The target is a DinB family protein from Acetobacter.

Target sequence: MLKDIMIYKKWIDDNAINSLLEAEKDKCQKSIDDIRFWLAHINIVDQIFKAHLSGQKHDYTSTVTHDLPPIQDIIESIHETDQWFIDYAETLDGNNPNKPIDFIFTDGSPGTLTPSEMLTHLLTHGLYHLSVLDQKISEHGYGLKGVLLTTHKKSLSK

Starting binder sequence: RRFTADDLEELQAYALDLFYEYGGDDDNSDEQAQALQIVAEALLLIADSDEPFDLEKLKAILDLFFRNR

In silico complex, binder last:
Amino acid sequence: MLKDIMIYKKWIDDNAINSLLEAEKDKCQKSIDDIRFWLAHINIVDQIFKAHLSGQKHDYTSTVTHDLPPIQDIIESIHETDQWFIDYAETLDGNNPNKPIDFIFTDGSPGTLTPSEMLTHLLTHGLYHLSVLDQKISEHGYGLKGVLLTTHKKSLSK
Amino acid sequence: RRFTADDLEELQAYALDLFYEYGGDDDNSDEQAQALQIVAEALLLIADSDEPFDLEKLKAILDLFFRNR
């Protein structure tokens, strides 16, 4: 179910946010910078596909920025987009058709994806980057509490 | 229908081939390879639970990831 996939994505994002807040509390700037950068990147990609899914334009010309938003703005944006994707996925199981959407990648090349393919991509994109990040920040004691789907499912039954 | 160990191996090998084609980050190569194994396993577990299994569709999702990573 696409809703369950977006709930899994939110769970990973929340684990990364918790690691960011722990690193911020301890003033571990290297871990703060690493987590902040990759969460901002993930959020830009999420915002781009939210625009495609809702038929709106966006102004991003790149998925990477060196002018990172404040930590709290990143957290609020992630919470908003993750909830939006969960709500959107629920409509795909009901009233919204899963019809292909034409769009333009930030490099100017054309793309065509269904909403279900876009949502699945958002999971795999975030999971990849946060899995790489998790390994790096674990060396400093700020590893994510979990990234695996099996770990997520265990957490639901507790 | 259910995926096999060979299906997982095939998807993980496909992901690694794409990774090396698009130029892996030498500083993070082991971490990236492990992350790709995690992604491939998550895709197979999701596909096994909700719809008819289609390995070629999962490969297409991986292609999209490397284009927009």
């Amino acid at each position: 179910m696409l809703k369950d996939i977006m709930i899994y994505k939110k769970w990973i994002d929340d684990n990364a946010i918790n690691s960011l807040l722990e690193a911020e509390k301890d003033k571990c700037q290297k871990s703060i910078d690493d987590i902040r950068f990759w969460l901002a990147h993930i959020n830009i990609v999420d915002q781009i596909f939210k625009a495609h899914l809702s038929g709106q334009k966006h102004d991003y010309t790149s998925t990477v920025t060196h002018d990172l938003p404040p930590i709290q703005d990143i957290i609020e944006s992630i919470h908003e987009t993750d909830q939006w994707f969960i709500d959107y996925a629920e409509t795909l199981d009901g009233n919204n058709p899963n019809k292909p959407i034409d769009f333009i990648f930030t490099d100017g090349s054309p793309g065509t994806l269904t909403p279900s393919e876009m949502l699945t991509h958002l999971l795999t994109h975030g999971l990849y980057h946060l899995s790489v990040l998790d390994q790096k920040i674990s060396e400093h004691g700020y590893g994510l509490k979990g990234v695996l789907l099996t770990t997520h499912k265990k957490s639901l039954s507790k | 229908r259910r995926f096999t160990a060979d299906d997982l191996e095939e998807l993980q090998a496909y992901a690694l081939d794409l990774f090396y084609e698009y130029g892996g980050d030498d500083d993070n190569s082991d971490e990236q390879a492990q992350a790709l194994q995690i992604v491939a396993e998550a895709l197979l577990l999701i596909a096994d639970s909700d719809e008819p299994f289609d390995l070629e569709k999962l490969k297409a999702i991986l292609d999209l990831f490397f284009r927009n990573r």

All structures and binding outcomes here are predictions, with no experimental measurements behind them.

## Variant 1: L43Y and N68D

Is the effect of the binder edits L43Y and N68D on affinity positive, negative, or null?

Prediction: Strongly negative. In the starting binder, L43 in helix 2 rests on target T124, and N68 in helix 3 on target F105. The variant cannot be placed reliably, so contacts cannot show which edit hurts. The start remains the current lead.

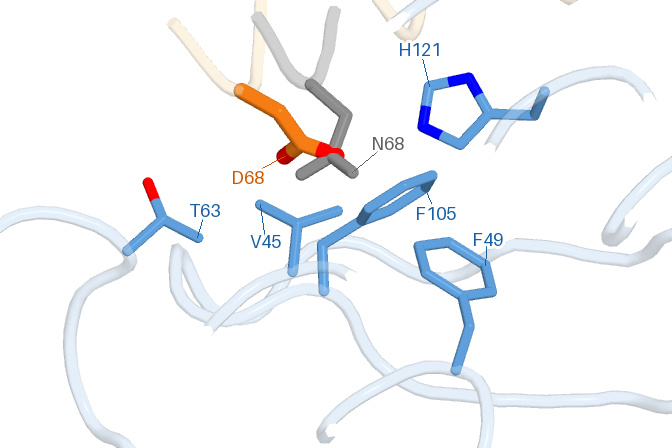
N68D (old side chain gray, new orange) with target V45, F49, T63, F105 and H121 (blue). Here and below, any dashes link polar atoms that lie close in one sampled model; a bond that most other predictions lack is treated as absent in the text.

## Variant 2: Q32L and D50I

Which binds more tightly, the Q32L/D50I variant or the current lead?

Prediction: The current lead. In its helix 2, Q32 touches target Y128 and D50 hydrogen-bonds to the backbone of target M1. With both made hydrophobic, the binding arrangement is uncertain, and neither edit can be blamed alone.

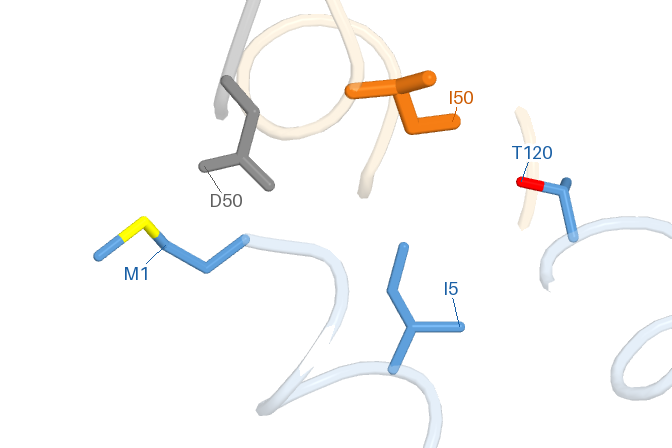
D50I, overlaid on the earlier pose, with target M1, I5 and T120.

## Variant 3: Q34R

What does Q34R do to binding?

Prediction: It leaves binding about the same. Both side chains lie against target Q135 from helix 2, and the added charge finds no partner. The edit is not kept.

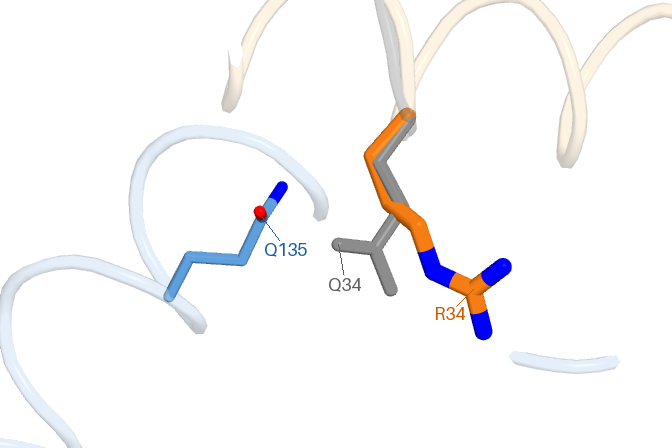
Q34R beside target Q135.

## Variant 4: E31T and L64N

Do E31T and L64N together raise affinity, lower it, or neither?

Prediction: They lower it sharply. Binder E31 in helix 2 makes a backbone hydrogen bond to target Q135, while L64 in helix 3 nestles against target L113 and H121. Polar asparagine may spoil that packing, but the edits are not separated and the variant has no dependable placement.

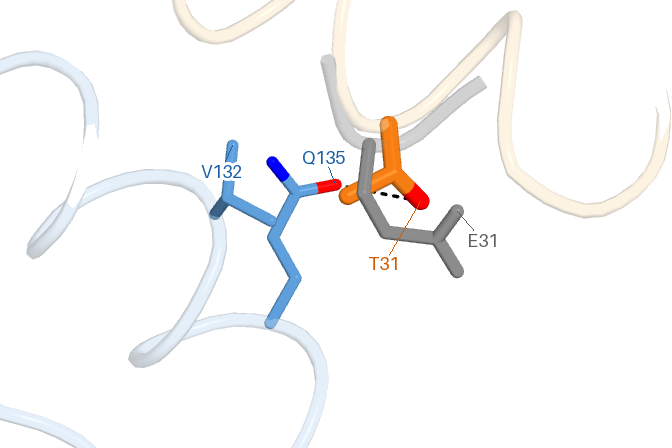
E31T with target V132 and Q135.

## Variant 5: F65M

Compare the F65M variant with the current lead: which binds more tightly?

Prediction: The variant, which becomes the current lead. In helix 3, F65 contacts target H125 and Y128, whereas M65 contacts target T124 and Y128. Flexible methionine may fit this helical surface better than a rigid ring. Elsewhere, binder N28 reaches target K136, though binder E31 nears the like charge of target E139.

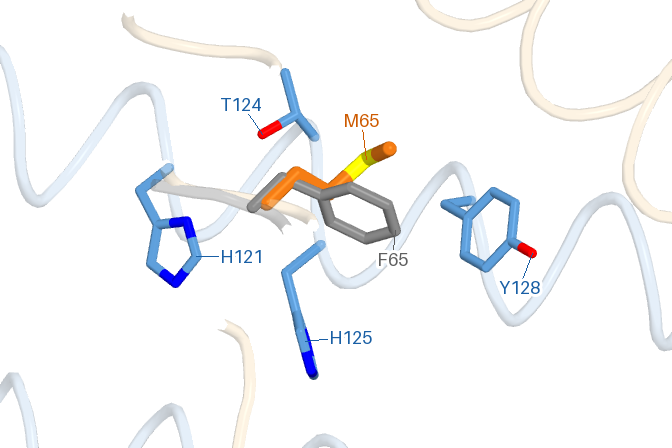
F65M with target H121, T124, H125 and Y128.

## Variant 6: L43H and L45S

How do L43H and L45S affect binding?

Prediction: They impair it severely. These helix 2 leucines cover target T124 and L149, respectively. Polar replacements plausibly give up hydrophobic packing, though no trustworthy model of the complex shows what each does.

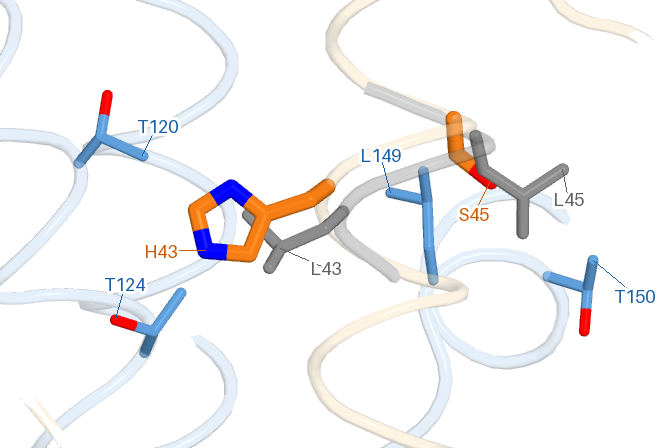
L43H and L45S with target T120, T124, L149 and T150.

## Variant 7: F53Y

Is the effect of F53Y on affinity positive, negative, or null?

Prediction: Positive, and the edit is carried forward. Binder loop residue F53 has no lasting hold on the target. Tyrosine adds a hydroxyl, hydrogen-bonds to target S116 and T120, and leans on target E117 and T120, which probably explains the gain. Binder D50 also regains its bond to target M1.

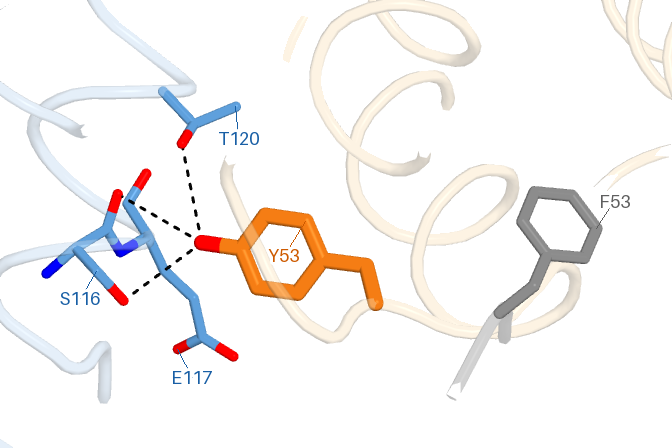
F53Y, with the old binder overlaid on the new pose, beside target S116, E117 and T120.

## Variant 8: D50I and E51W

Which holds the target more tightly, the D50I/E51W variant or the current lead?

Prediction: The variant, so both edits join the current lead. At the end of helix 2, D50I gives up the bond to target M1 but removes a negative charge near target D4, and isoleucine meets the hydrophobic target L2 and I5.

In the loop, E51 touches target L2 and sits near the similarly charged target D93. W51 instead lies across target S116, E117 and T120, hydrogen-bonding to S116 in place of binder Y53. Less repulsion and more packing may both help, but neither edit is tested alone.

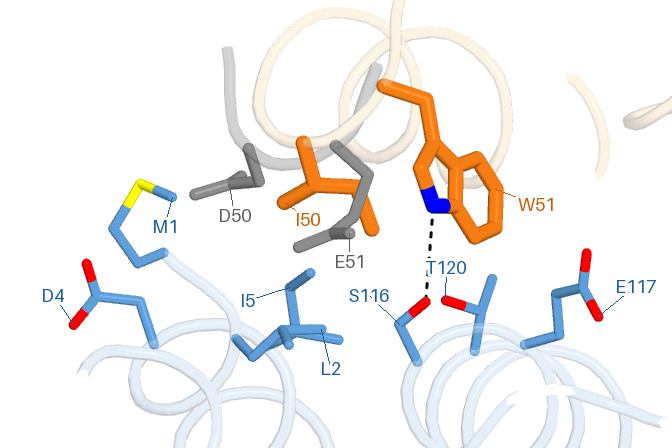
E51W and D50I with target L2, D4, I5, S116, E117 and T120.

## Variant 9: I38N

What does I38N do to binding?

Prediction: Binding is essentially unchanged, and I38 stays. From helix 2, isoleucine touches target L127 and L148. Asparagine keeps the L148 contact and hydrogen-bonds to target S131, perhaps offsetting the lost packing.

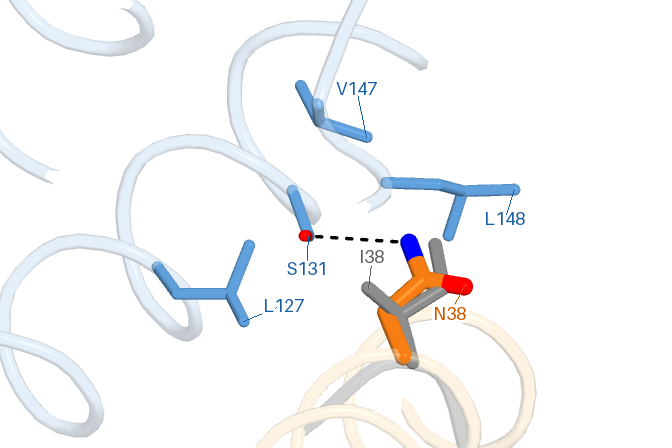
I38N with target L127, S131, V147 and L148.

## Variant 10: L43Y

Does L43Y alone raise affinity, lower it, or neither?

Prediction: It lowers it greatly. Tyrosine keeps leucine's contact with target T124 and adds T120, but further along helix 2, binder Q32 loses target Y128 and binder A35 loses target V132. The different shape may shift the helix.

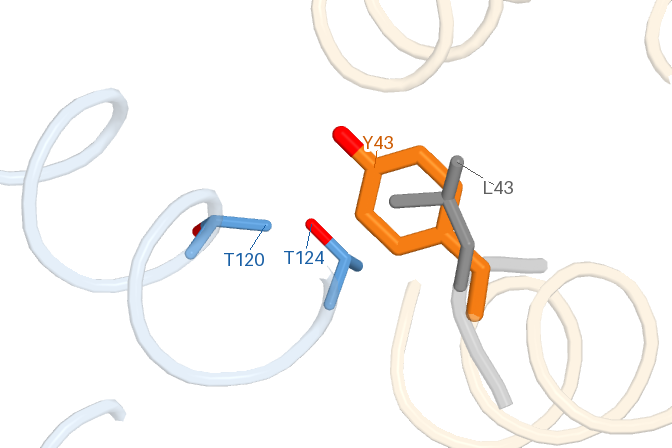
L43Y with target T120 and T124.

## Variant 11: L43I

Which binds more tightly, the L43I variant or the current lead?

Prediction: The current lead, by far. Isoleucine also reaches target T120 and T124. Despite some new contacts elsewhere, binder Q32 and W51 lose their hydrogen bonds to target Y128 and S116. Since isoleucine matches leucine in size and hydrophobicity, this site appears to select for shape.

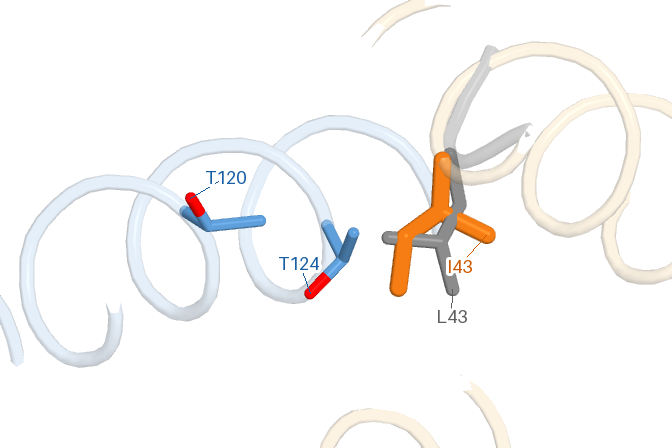
L43I with target T120 and T124.

## Variant 12: R69S

How does R69S affect binding?

Prediction: It makes little difference and is not adopted. The binder's terminal R69 bonds to target H41 and H129 through its backbone, while serine only grazes them. These tail contacts seem to contribute little.

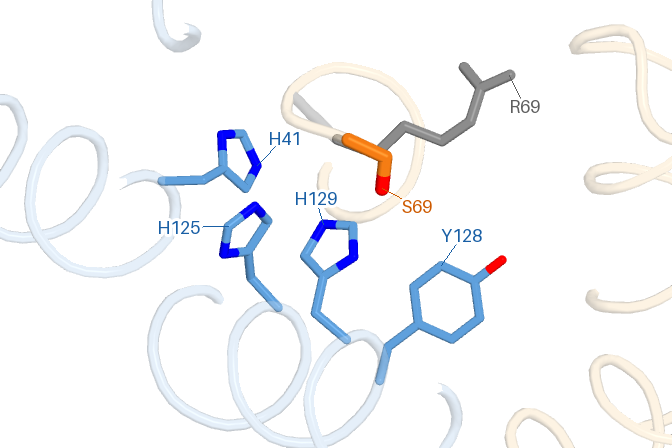
R69S with target H41, H125, Y128 and H129.

## Variant 13: Q32D

Is the effect of Q32D on affinity positive, negative, or null?

Prediction: Roughly null, so Q32 stays. At this helix 2 position, aspartate loses glutamine's packing against target Y128 but preserves the hydrogen bond to it, which may be enough.

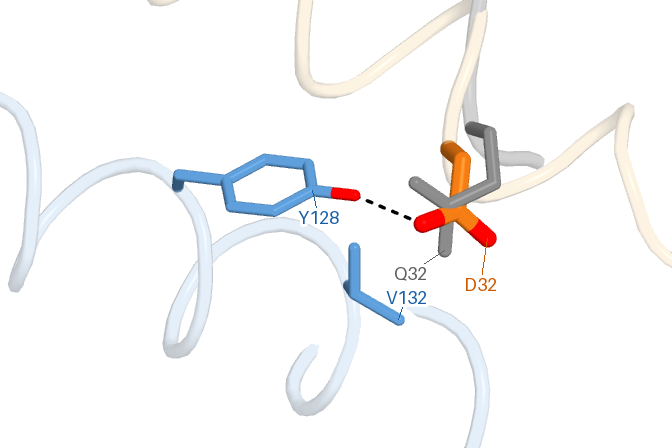
Q32D with target Y128 and V132.

## Variant 14: I46Y

Compare the I46Y variant with the current lead: which binds more tightly?

Prediction: The current lead. I46 in helix 2 fits against target I5 and L123. Tyrosine additionally reaches target D4, Y8 and L149, but binder Q32 loses its hydrogen bond to target Y128, and binder R67 its salt bridge to target D107. Accommodating the ring may unsettle distant contacts.

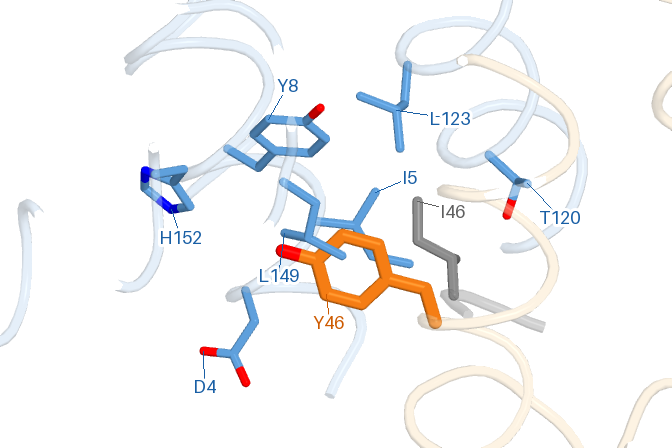
I46Y with target D4, I5, Y8, L123 and L149.

## Variant 15: K57N

What does K57N do to binding?

Prediction: It weakens binding greatly. K57 in helix 3 forms a salt bridge with target E117, whereas the shorter, neutral asparagine has no stable partner. Binder W51 also loses its bond to target S116 and its packing against E117, suggesting that the bridge steadies the loop.

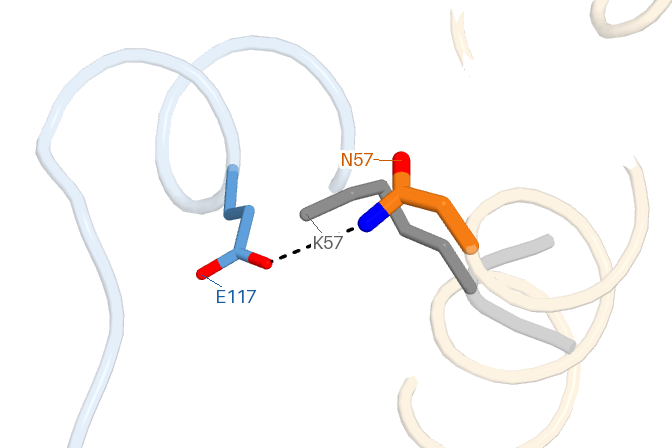
K57N with target E117.

## Variant 16: I38M and R67F

Is the combined effect of I38M and R67F on affinity positive, negative, or null?

Prediction: Strongly negative. In helix 2, M38 keeps target L148 but loses L127. In helix 3, F67 gives up arginine's packing against target F105, salt bridge to D107 and hydrogen bond to S109. Those polar losses are a plausible cause, but the pairing leaves each edit's share unknown.

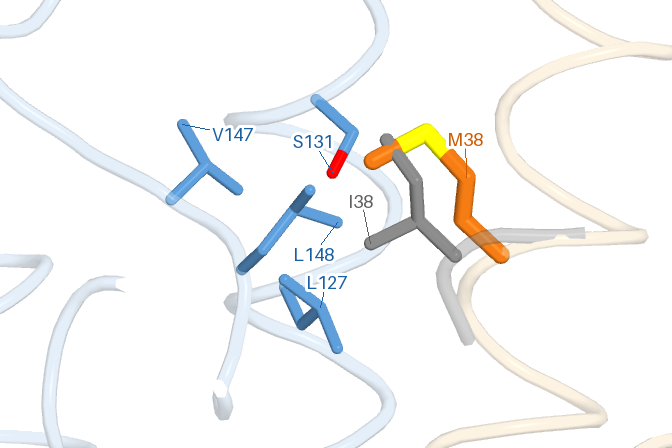
I38M with target L127, S131, V147 and L148.

## Variant 17: K57H

Which binds more tightly, the K57H variant or the current lead?

Prediction: The current lead, by a wide margin. Histidine touches and hydrogen-bonds to target E117, yet the salt bridge is gone and binder W51 suffers the same losses as with asparagine. A mostly neutral ring apparently cannot replace lysine's charge and reach.

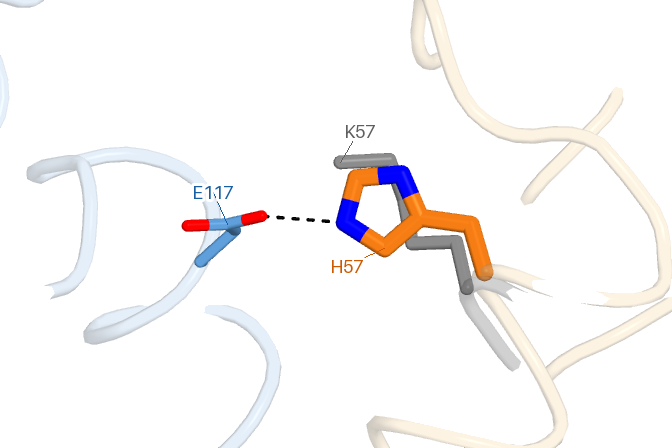
K57H with target E117.

## The final design

The best design is variant 8, which carries F65M, F53Y, D50I and E51W. It is predicted to bind far better than the start, with a confidently modelled interface.

Final sequence: RRFTADDLEELQAYALDLFYEYGGDDDNSDEQAQALQIVAEALLLIADSIWPYDLEKLKAILDLMFRNR

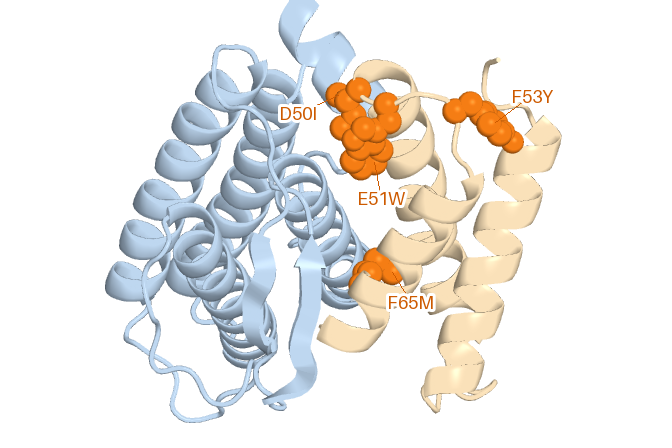
The final complex, with the target pale blue, the binder pale orange and the changed side chains as orange spheres.

## What this target wants

The predictions favor a hydrophobic face on binder helix 2, with A35, L36, V39 and L43 against the target helix bearing T124, L127 and Y128. Helix 3 adds I61, L64 and, at position 65, methionine in preference to phenylalanine. Binder I46 suits target I5 and L123, and the I50/W51 pair is preferred to two acidic residues near target D4 and D93. Tyrosine at binder position 53 helps when introduced, although W51 later occupies the same patch.

Around this core, the models favor positive charges facing target acids: binder K57 opposite E117 and, less certainly, binder R67 opposite D107. Binder positions 32, 34, 38 and 69 each tolerate a polar replacement without gain.

The predictions argue against replacing binder L43, even with isoleucine, putting tyrosine at position 46, or trading the K57 salt bridge for a hydrogen bond. Extra local contacts tend not to pay when they cost established ones elsewhere.